# Side-chain swaps in a nanobody against a glyoxalase-like protein

The target is a glyoxalase-like domain-containing protein from Pseudomonadota.

Target sequence: MSTQPKAGAVLFAKDVARLAAFYAQVLAVAPKHAHAEKVVIEAEDFLLVIHAIPPAAAATLEISAPPVLRENVPVKLFLPVRSLAQARLSTQQLGGGMKPADAEWSGPDFRACDGFDPEGNVVQFREVAREPALAS

Starting nanobody, numbered sequentially along the chain: QVQLQESGGGLVQPGGSLRLSCAASGSTSSIISMGWYRQAPGKQRELVAAILSSGDTNYADSVKGRFTISRDNAKNTVYLQMNSLKPEDTAVYYCTALLAGVEGPYWGQGTQVTVSS

The predicted pose of the binder on its target:
């Protein structure tokens, strides 16, 4: 009998440590088992793996600051954050960013804004409505 | 927990220079990024510059080529060298630190920079 794995995504990175620090901090999820070639960021319902690209490919890849956004890709991740305002601060400080606050928009039960990581991957951040935490 | 102590603000003429310092104390081993934000009257707080523990830096477009962030790891101190100052740089400048596993940045008390003739 096998254990069913979580749904997730792999982000291939030139700089694993940098991308892992970005997502761990912005998503407020402590990284699991840091490794030079791979870091796992395991949220309650989702698994994000930051995995190194091959060294030969990394040597030829140039990433600017700020990065050129990778906008013509067929996949965009939705990533929950507790606060778009806090995410805006953290993403900026860690080499990514978000669209301006006036580009935020509302869904039925969330607010959203697109952002990018330090390597130019475009993601959507969603501010999740939360009930107050119960005292234990 | 981290405490941030800023210094170096003041009044300066357009075209002048200032150097801001921010010393971190407390549980500094988990700091992954330090940086500077500024808030001008009537405006939102915005990033000026940041330096990661890796040494990588990033800057707001409005300050590139004029401001330089640097770090002295032995002193857990970051510096912001501000050259060619303009009236538009007038703001309260806040040091920040991001700590691994801690949501949101820690903030300093802020230091005023005023660029006026």
């Amino acid at each position: 009998m096998s254990t069913q794995p979580k749904a997730g995504a792999v982000l291939f990175a030139k700089d694993v440590a940098r991308l892992a620090a970005f997502y761990a901090q912005v998503l407020a999820v402590a990284p699991k088992h840091a490794h030079a070639e791979k870091v796992v960021i395991e949220a309650e319902d989702f698994l994000l793996v930051i995995h190194a690209i091959p060294p030969a490919a990394a040597a030829t890849l140039e990433i600017s600051a700020p990065p050129v956004l990778r906008e013509n890709v067929p996949v965009k991740l939705f990533l929950p954050v507790r606060s778009l305002a806090q995410a805006r601060l953290s993403t900026q400080q860690l080499g990514g960013g978000m669209k301006p606050a006036d580009a935020e928009w509302s869904g039925p039960d969330f607010r959203a804004c697109d952002g990018f990581d330090p390597e130019g991957n475009v993601v959507q951040f969603r501010e999740v409505a939360r009930e107050p935490a119960l005292a234990s | 927990q981290v405490q941030l102590q800023e210094s170096g603000g003041g009044l300066v003429q357009p075209g002048g220079s200032l150097r801001l310092s921010c010393a971190a104390s407390g549980s500094t081993s988990s700091i992954i990024s330090m940086g500077w934000y500024r808030q001008a009257p009537g405006k939102q707080r915005e990033l000026v510059a940041a330096i990661l523990s890796s040494g990588d830096t990033n800057y707001a477009d409005s300050v590139k080529g004029r401001f330089t962030i640097s770090r002295d790891n032995a002193k857990n101190t970051v510096y912001l060298q501000m050259n060619s100052l303009k009236p538009e740089d007038t703001a309260v400048y806040y040091c920040t630190a991001l700590l691994a596993g801690v949501e949101g940045p820690y903030w300093g008390q802020g230091t005023q920079v005023t660029v006026s003739s």

All structures and outcomes here are computed predictions, and real binding may differ.

(1) With E103R, the predicted interaction with the target suffers badly. In the starting design, the binder's CDR3 residue Glu103 rests against the target's Ala28 and forms a salt bridge with its Arg82. With arginine there, no reliable pose emerges, plausibly because two positive charges now face each other. The starting design remains the current lead.

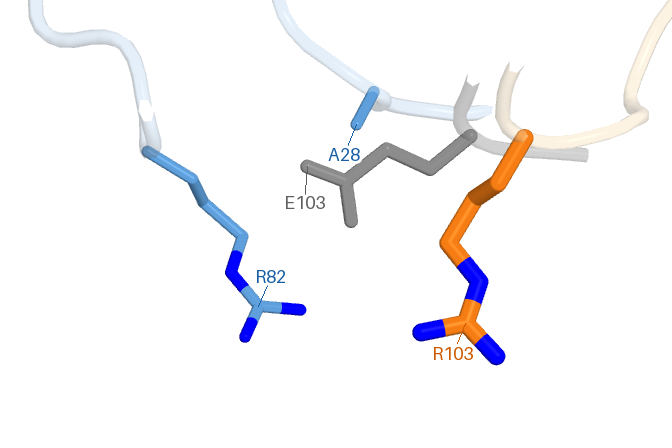
E103R near the target's Ala28 and Arg82, with the old side chain gray, the new one orange and target residues blue. Only one of the repeated predictions is pictured each time, with dashes for its possible hydrogen bonds; the text counts only contacts that most of the models share.

(2) I'd call E103P a predicted winner for binding. Proline gives up the salt bridge but still leans on the target's Arg82, and its ring may steady CDR3. Elsewhere, the binder's Asp56 no longer sits near the target's like-charged Asp15, which could also help. Pro103 is carried forward.

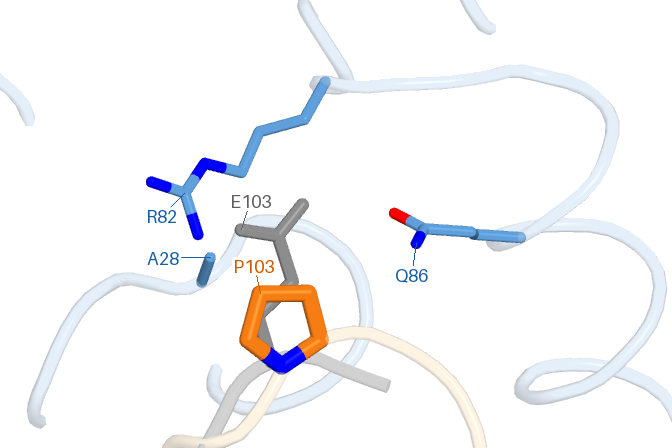
E103P with the target's Ala28, Arg82 and Gln86.

(3) Set against the current lead, the A100L variant is predicted to bind far better. In CDR3, Ala100 only grazes the target's Gln25, whereas leucine reaches Ala21 and Ala24 on a target helix and Pro31 in a loop. Covering this nonpolar patch with a hydrophobic side chain probably explains the gain. Leu100 joins the lead.

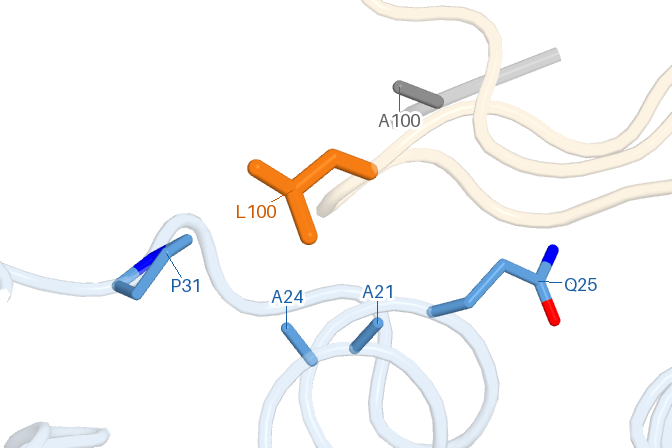
A100L with the target's Ala21, Ala24, Gln25 and Pro31.

(4) The binder bearing L98I and L100A falls far short of the current lead in predicted binding. At CDR3 position 98, isoleucine touches the same target residues as leucine: Gln25, Ser90, Gln93 and Leu94. Alanine at 100 abandons the nonpolar patch, a likely cost, though this pair cannot apportion the loss. A new salt bridge from the binder's Asp56 to the target's Arg18 does not rescue it, and both swaps are dropped.

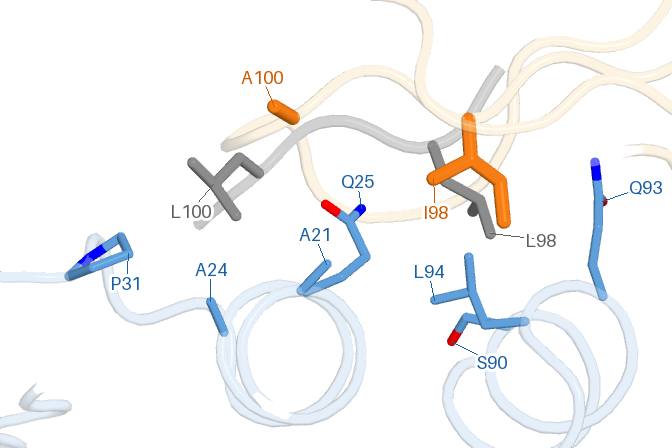
L98I and L100A with the target's Ala21, Ala24, Gln25, Pro31, Ser90, Gln93 and Leu94.

(5) G101W with V102F yields a binder expected to grip the target much less firmly. In CDR3, Gly101 merely brushes the target, while tryptophan lies against its Ala24, Val29, Ala30 and Pro31. Phe102 keeps valine's backbone hydrogen bond to the target's Gln25. Despite some new hydrogen bonds, the binder's Ile32 loses the target's Ala21 and Leu94, and its Leu98 loses Gln25. The added bulk may disturb existing packing, and neither swap is kept.

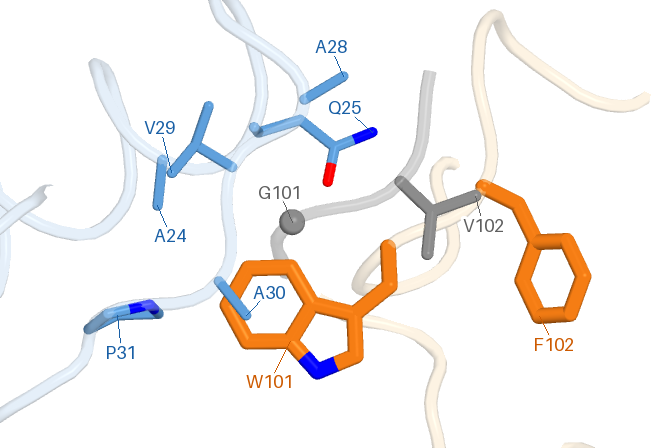
G101W and V102F with the target's Ala24, Gln25, Ala28, Val29, Ala30 and Pro31.

(6) The modelled interaction is essentially unaffected by T96D with G101Q. At the base of CDR3, aspartate preserves threonine's hydrogen bond to the target's Gln93. Gln101 settles against the target's Val29 and Ala30 and hydrogen-bonds to the Ala30 backbone. The extra contacts bring no net gain, so the lead stands.

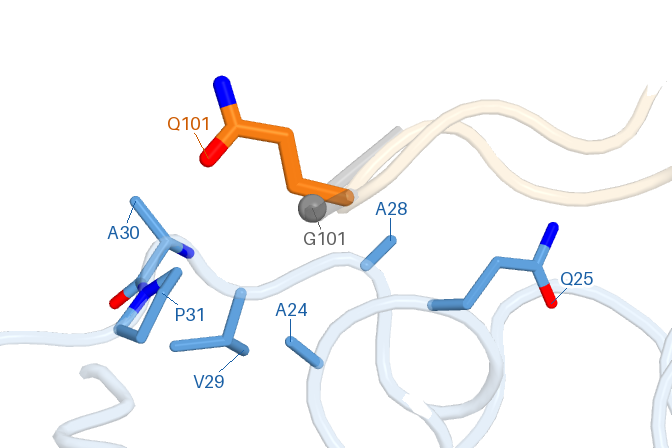
G101Q with the target's Ala24, Gln25, Ala28, Val29, Ala30 and Pro31.

(7) I'd call P103E neutral for predicted binding. Glutamate restores the salt bridge to the target's Arg82 but lacks proline's contact with Ala28. Proline's earlier advantage does not show now that the binder carries Leu100, so the value of a swap can depend on its background. Pro103 stays.

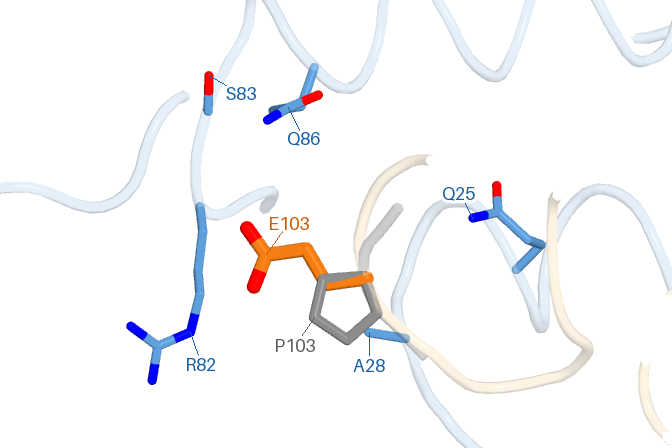
P103E with the target's Gln25, Ala28, Arg82, Ser83 and Gln86.

(8) The variant combining T96E and V102A is judged far worse than the current lead in predicted binding. The lead's Thr96 hydrogen-bonds to the target's Gln93, and its Val102 backbone to Gln25, but the variant finds no trustworthy pose. Glutamate may be too long for a site that accepts aspartate, or alanine may support the loop poorly. Both are discarded.

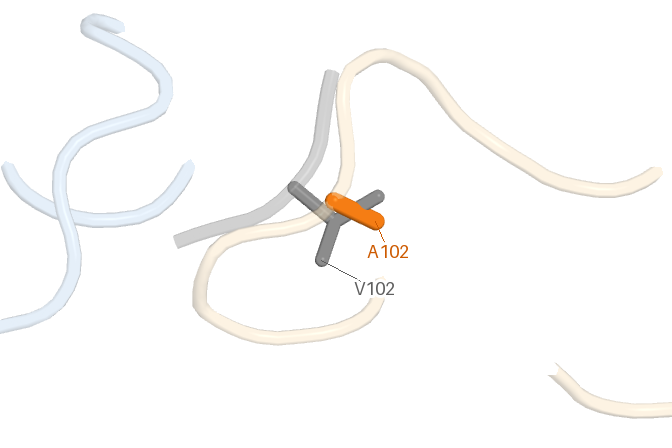
V102A, with the variant laid onto the earlier design's pose and no target residue close enough to draw.

(9) The binder bearing T96N and P103N outperforms the current lead in predicted binding. Asn96 retains the hydrogen bond to the target's Gln93, while Asn103 stays against Arg82 and adds a hydrogen bond to Gln86. The binder's framework Tyr37 also shifts its hydrogen bond from the target's Leu89 backbone to Gln93. Short, neutral amides seem to suit these glutamines, though neither swap can take sole credit. Both are carried forward.

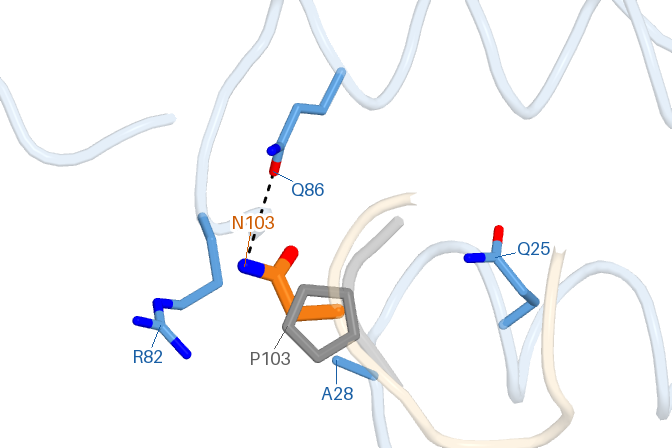
P103N with the target's Gln25, Ala28, Arg82 and Gln86.

(10) A50N with N58L yields a binder modelled to hold the target far less firmly. In the lead's CDR2, Ala50 sits against the target's Gln93, and Asn58 lightly touches Gln92 and Gln93. The variant has no dependable pose. Asparagine may crowd the space alanine fits, or leucine may suit these polar neighbours poorly. The lead is unchanged.

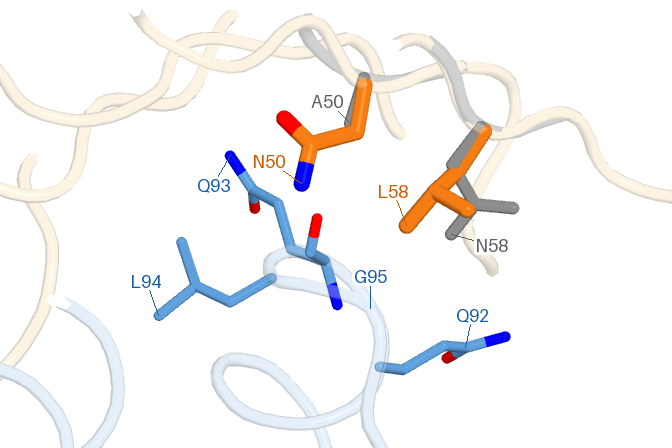
A50N and N58L, laid onto the earlier design's pose, with the target's Gln92, Gln93, Leu94 and Gly95.

(11) The predicted interaction suffers heavily under N103G with P105L. Glycine surrenders Asn103's packing on the target's Arg82 and its hydrogen bond to Gln86. Further along CDR3, Leu105 presses on the target's Gln86 and Leu89, which proline only skims. Adding a glycine while removing a proline may also leave the loop too flexible. Neither swap is kept.

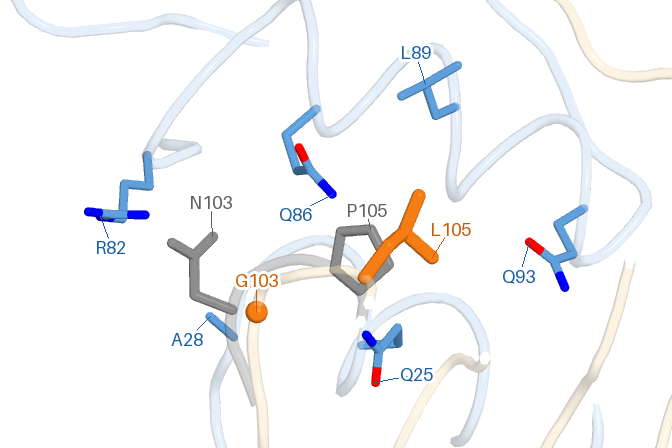
N103G and P105L with the target's Gln25, Ala28, Arg82, Gln86, Leu89 and Gln93.

(12) I'd call N96F with N103R a heavy loser for predicted binding. No convincing pose is found, and both swaps are suspect. Phenylalanine's side chain cannot replace Asn96's hydrogen bond to the target's Gln93, and arginine again brings positive charge toward the target's Arg82. The lead keeps both asparagines.

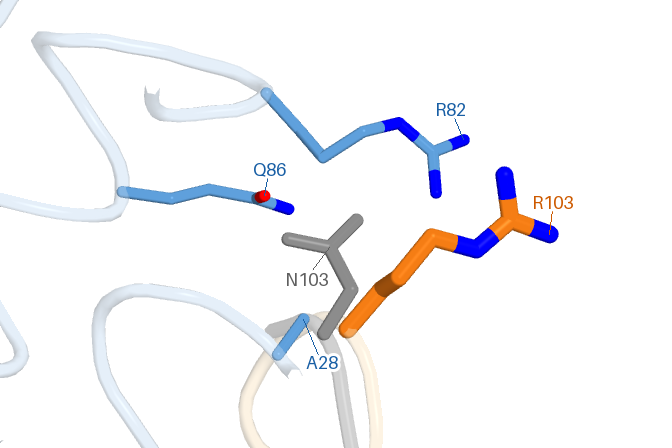
N103R, laid onto the earlier design's pose, with the target's Ala28, Arg82 and Gln86.

(13) Compared with the current lead, the L98I variant is predicted to bind far worse. Both side chains contact the target's Gln25, Ser90, Gln93 and Leu94, so the contacts do not explain the drop. Isoleucine branches closer to the backbone and may fit less well between the target's helices. This swap may therefore have contributed to the loss in variant 4. Leu98 stays.

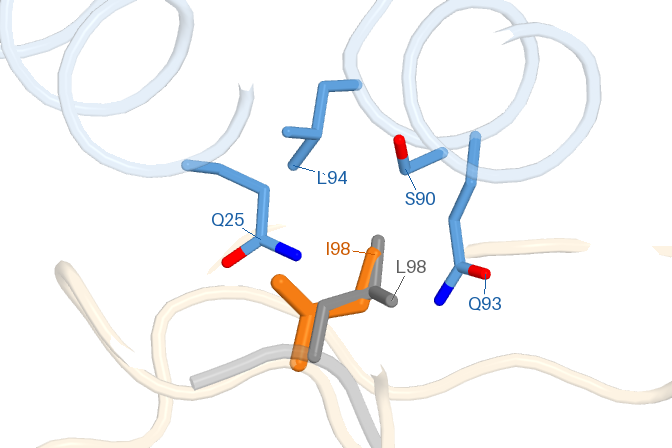
L98I with the target's Gln25, Ser90, Gln93 and Leu94.

(14) The binder bearing L52I performs about like the current lead in predicted binding. In CDR2, isoleucine keeps leucine's hydrophobic contact with the target's Leu94 and also reaches Arg18. This site appears less particular about shape than position 98, but without a gain, Leu52 is retained.

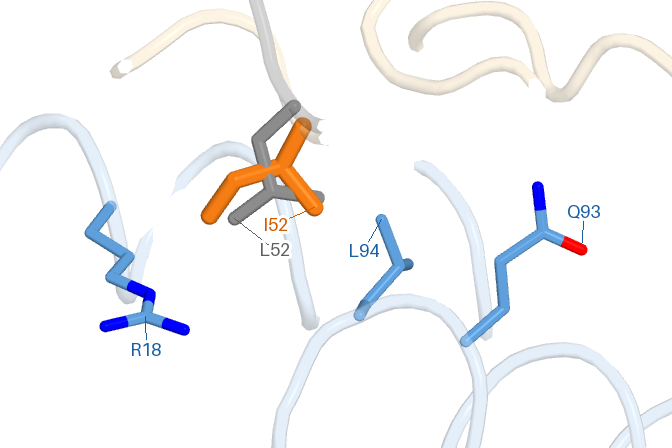
L52I with the target's Arg18, Gln93 and Leu94.

(15) N103K yields a binder expected to grip the target less firmly. Asn103 engages the target's Arg82 and Gln86, whereas lysine makes no lasting contact, and the binder's Val102 loses its backbone hydrogen bond to Gln25. As with arginine, repulsion from Arg82 is a plausible cause. The swap is dropped.

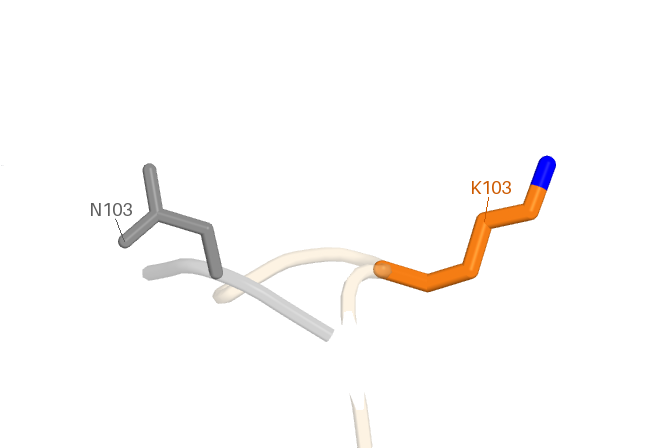
N103K, with the old binder laid onto the new pose and no target residue close enough to draw.

The best design overall is variant 9, which differs from the start by T96N, A100L and E103N. It has a confidently modelled interface and far better predicted binding than the starting nanobody.

Final sequence: QVQLQESGGGLVQPGGSLRLSCAASGSTSSIISMGWYRQAPGKQRELVAAILSSGDTNYADSVKGRFTISRDNAKNTVYLQMNSLKPEDTAVYYCNALLLGVNGPYWGQGTQVTVSS

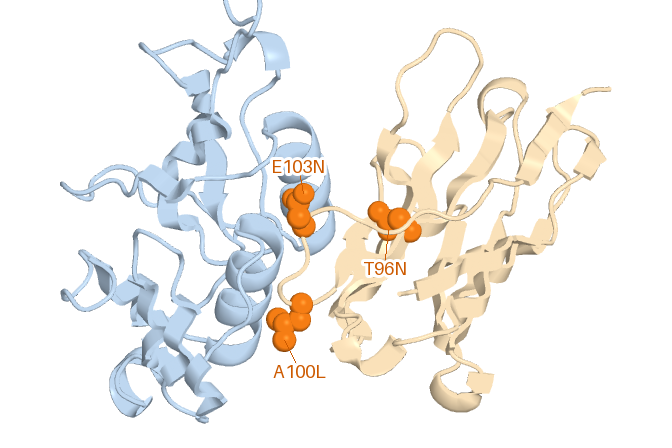
The whole final complex, with the target pale blue, the binder pale orange and the side chains that differ from the start as orange spheres.

For this target, the predictions favor hydrophobic packing flanked by short polar side chains in CDR3. Binder position 100 wants a nonpolar side chain such as leucine to cover the target's Ala21, Ala24 and Pro31. Position 98 prefers leucine to isoleucine, while position 52 accepts either against the target's Leu94. Position 96 appears to suit a short hydrogen-bonding partner for the target's Gln93, which the binder's Ser33, Tyr37 and Ala50 also engage. Position 103 accepts asparagine, proline or glutamate beside the target's Arg82. Further support comes from the binder's Ile32, Leu47 and Trp107, its Asp56 salt bridge to Arg18, and its Val102 backbone bond to Gln25.

The predictions argue most clearly against positive charge at binder position 103 and isoleucine at 98. Long or bulky residues at 96, aromatics at 101 and 102, and the paired swaps at 50 and 58 or 103 and 105 also look unfavorable, although these are only tested in combination.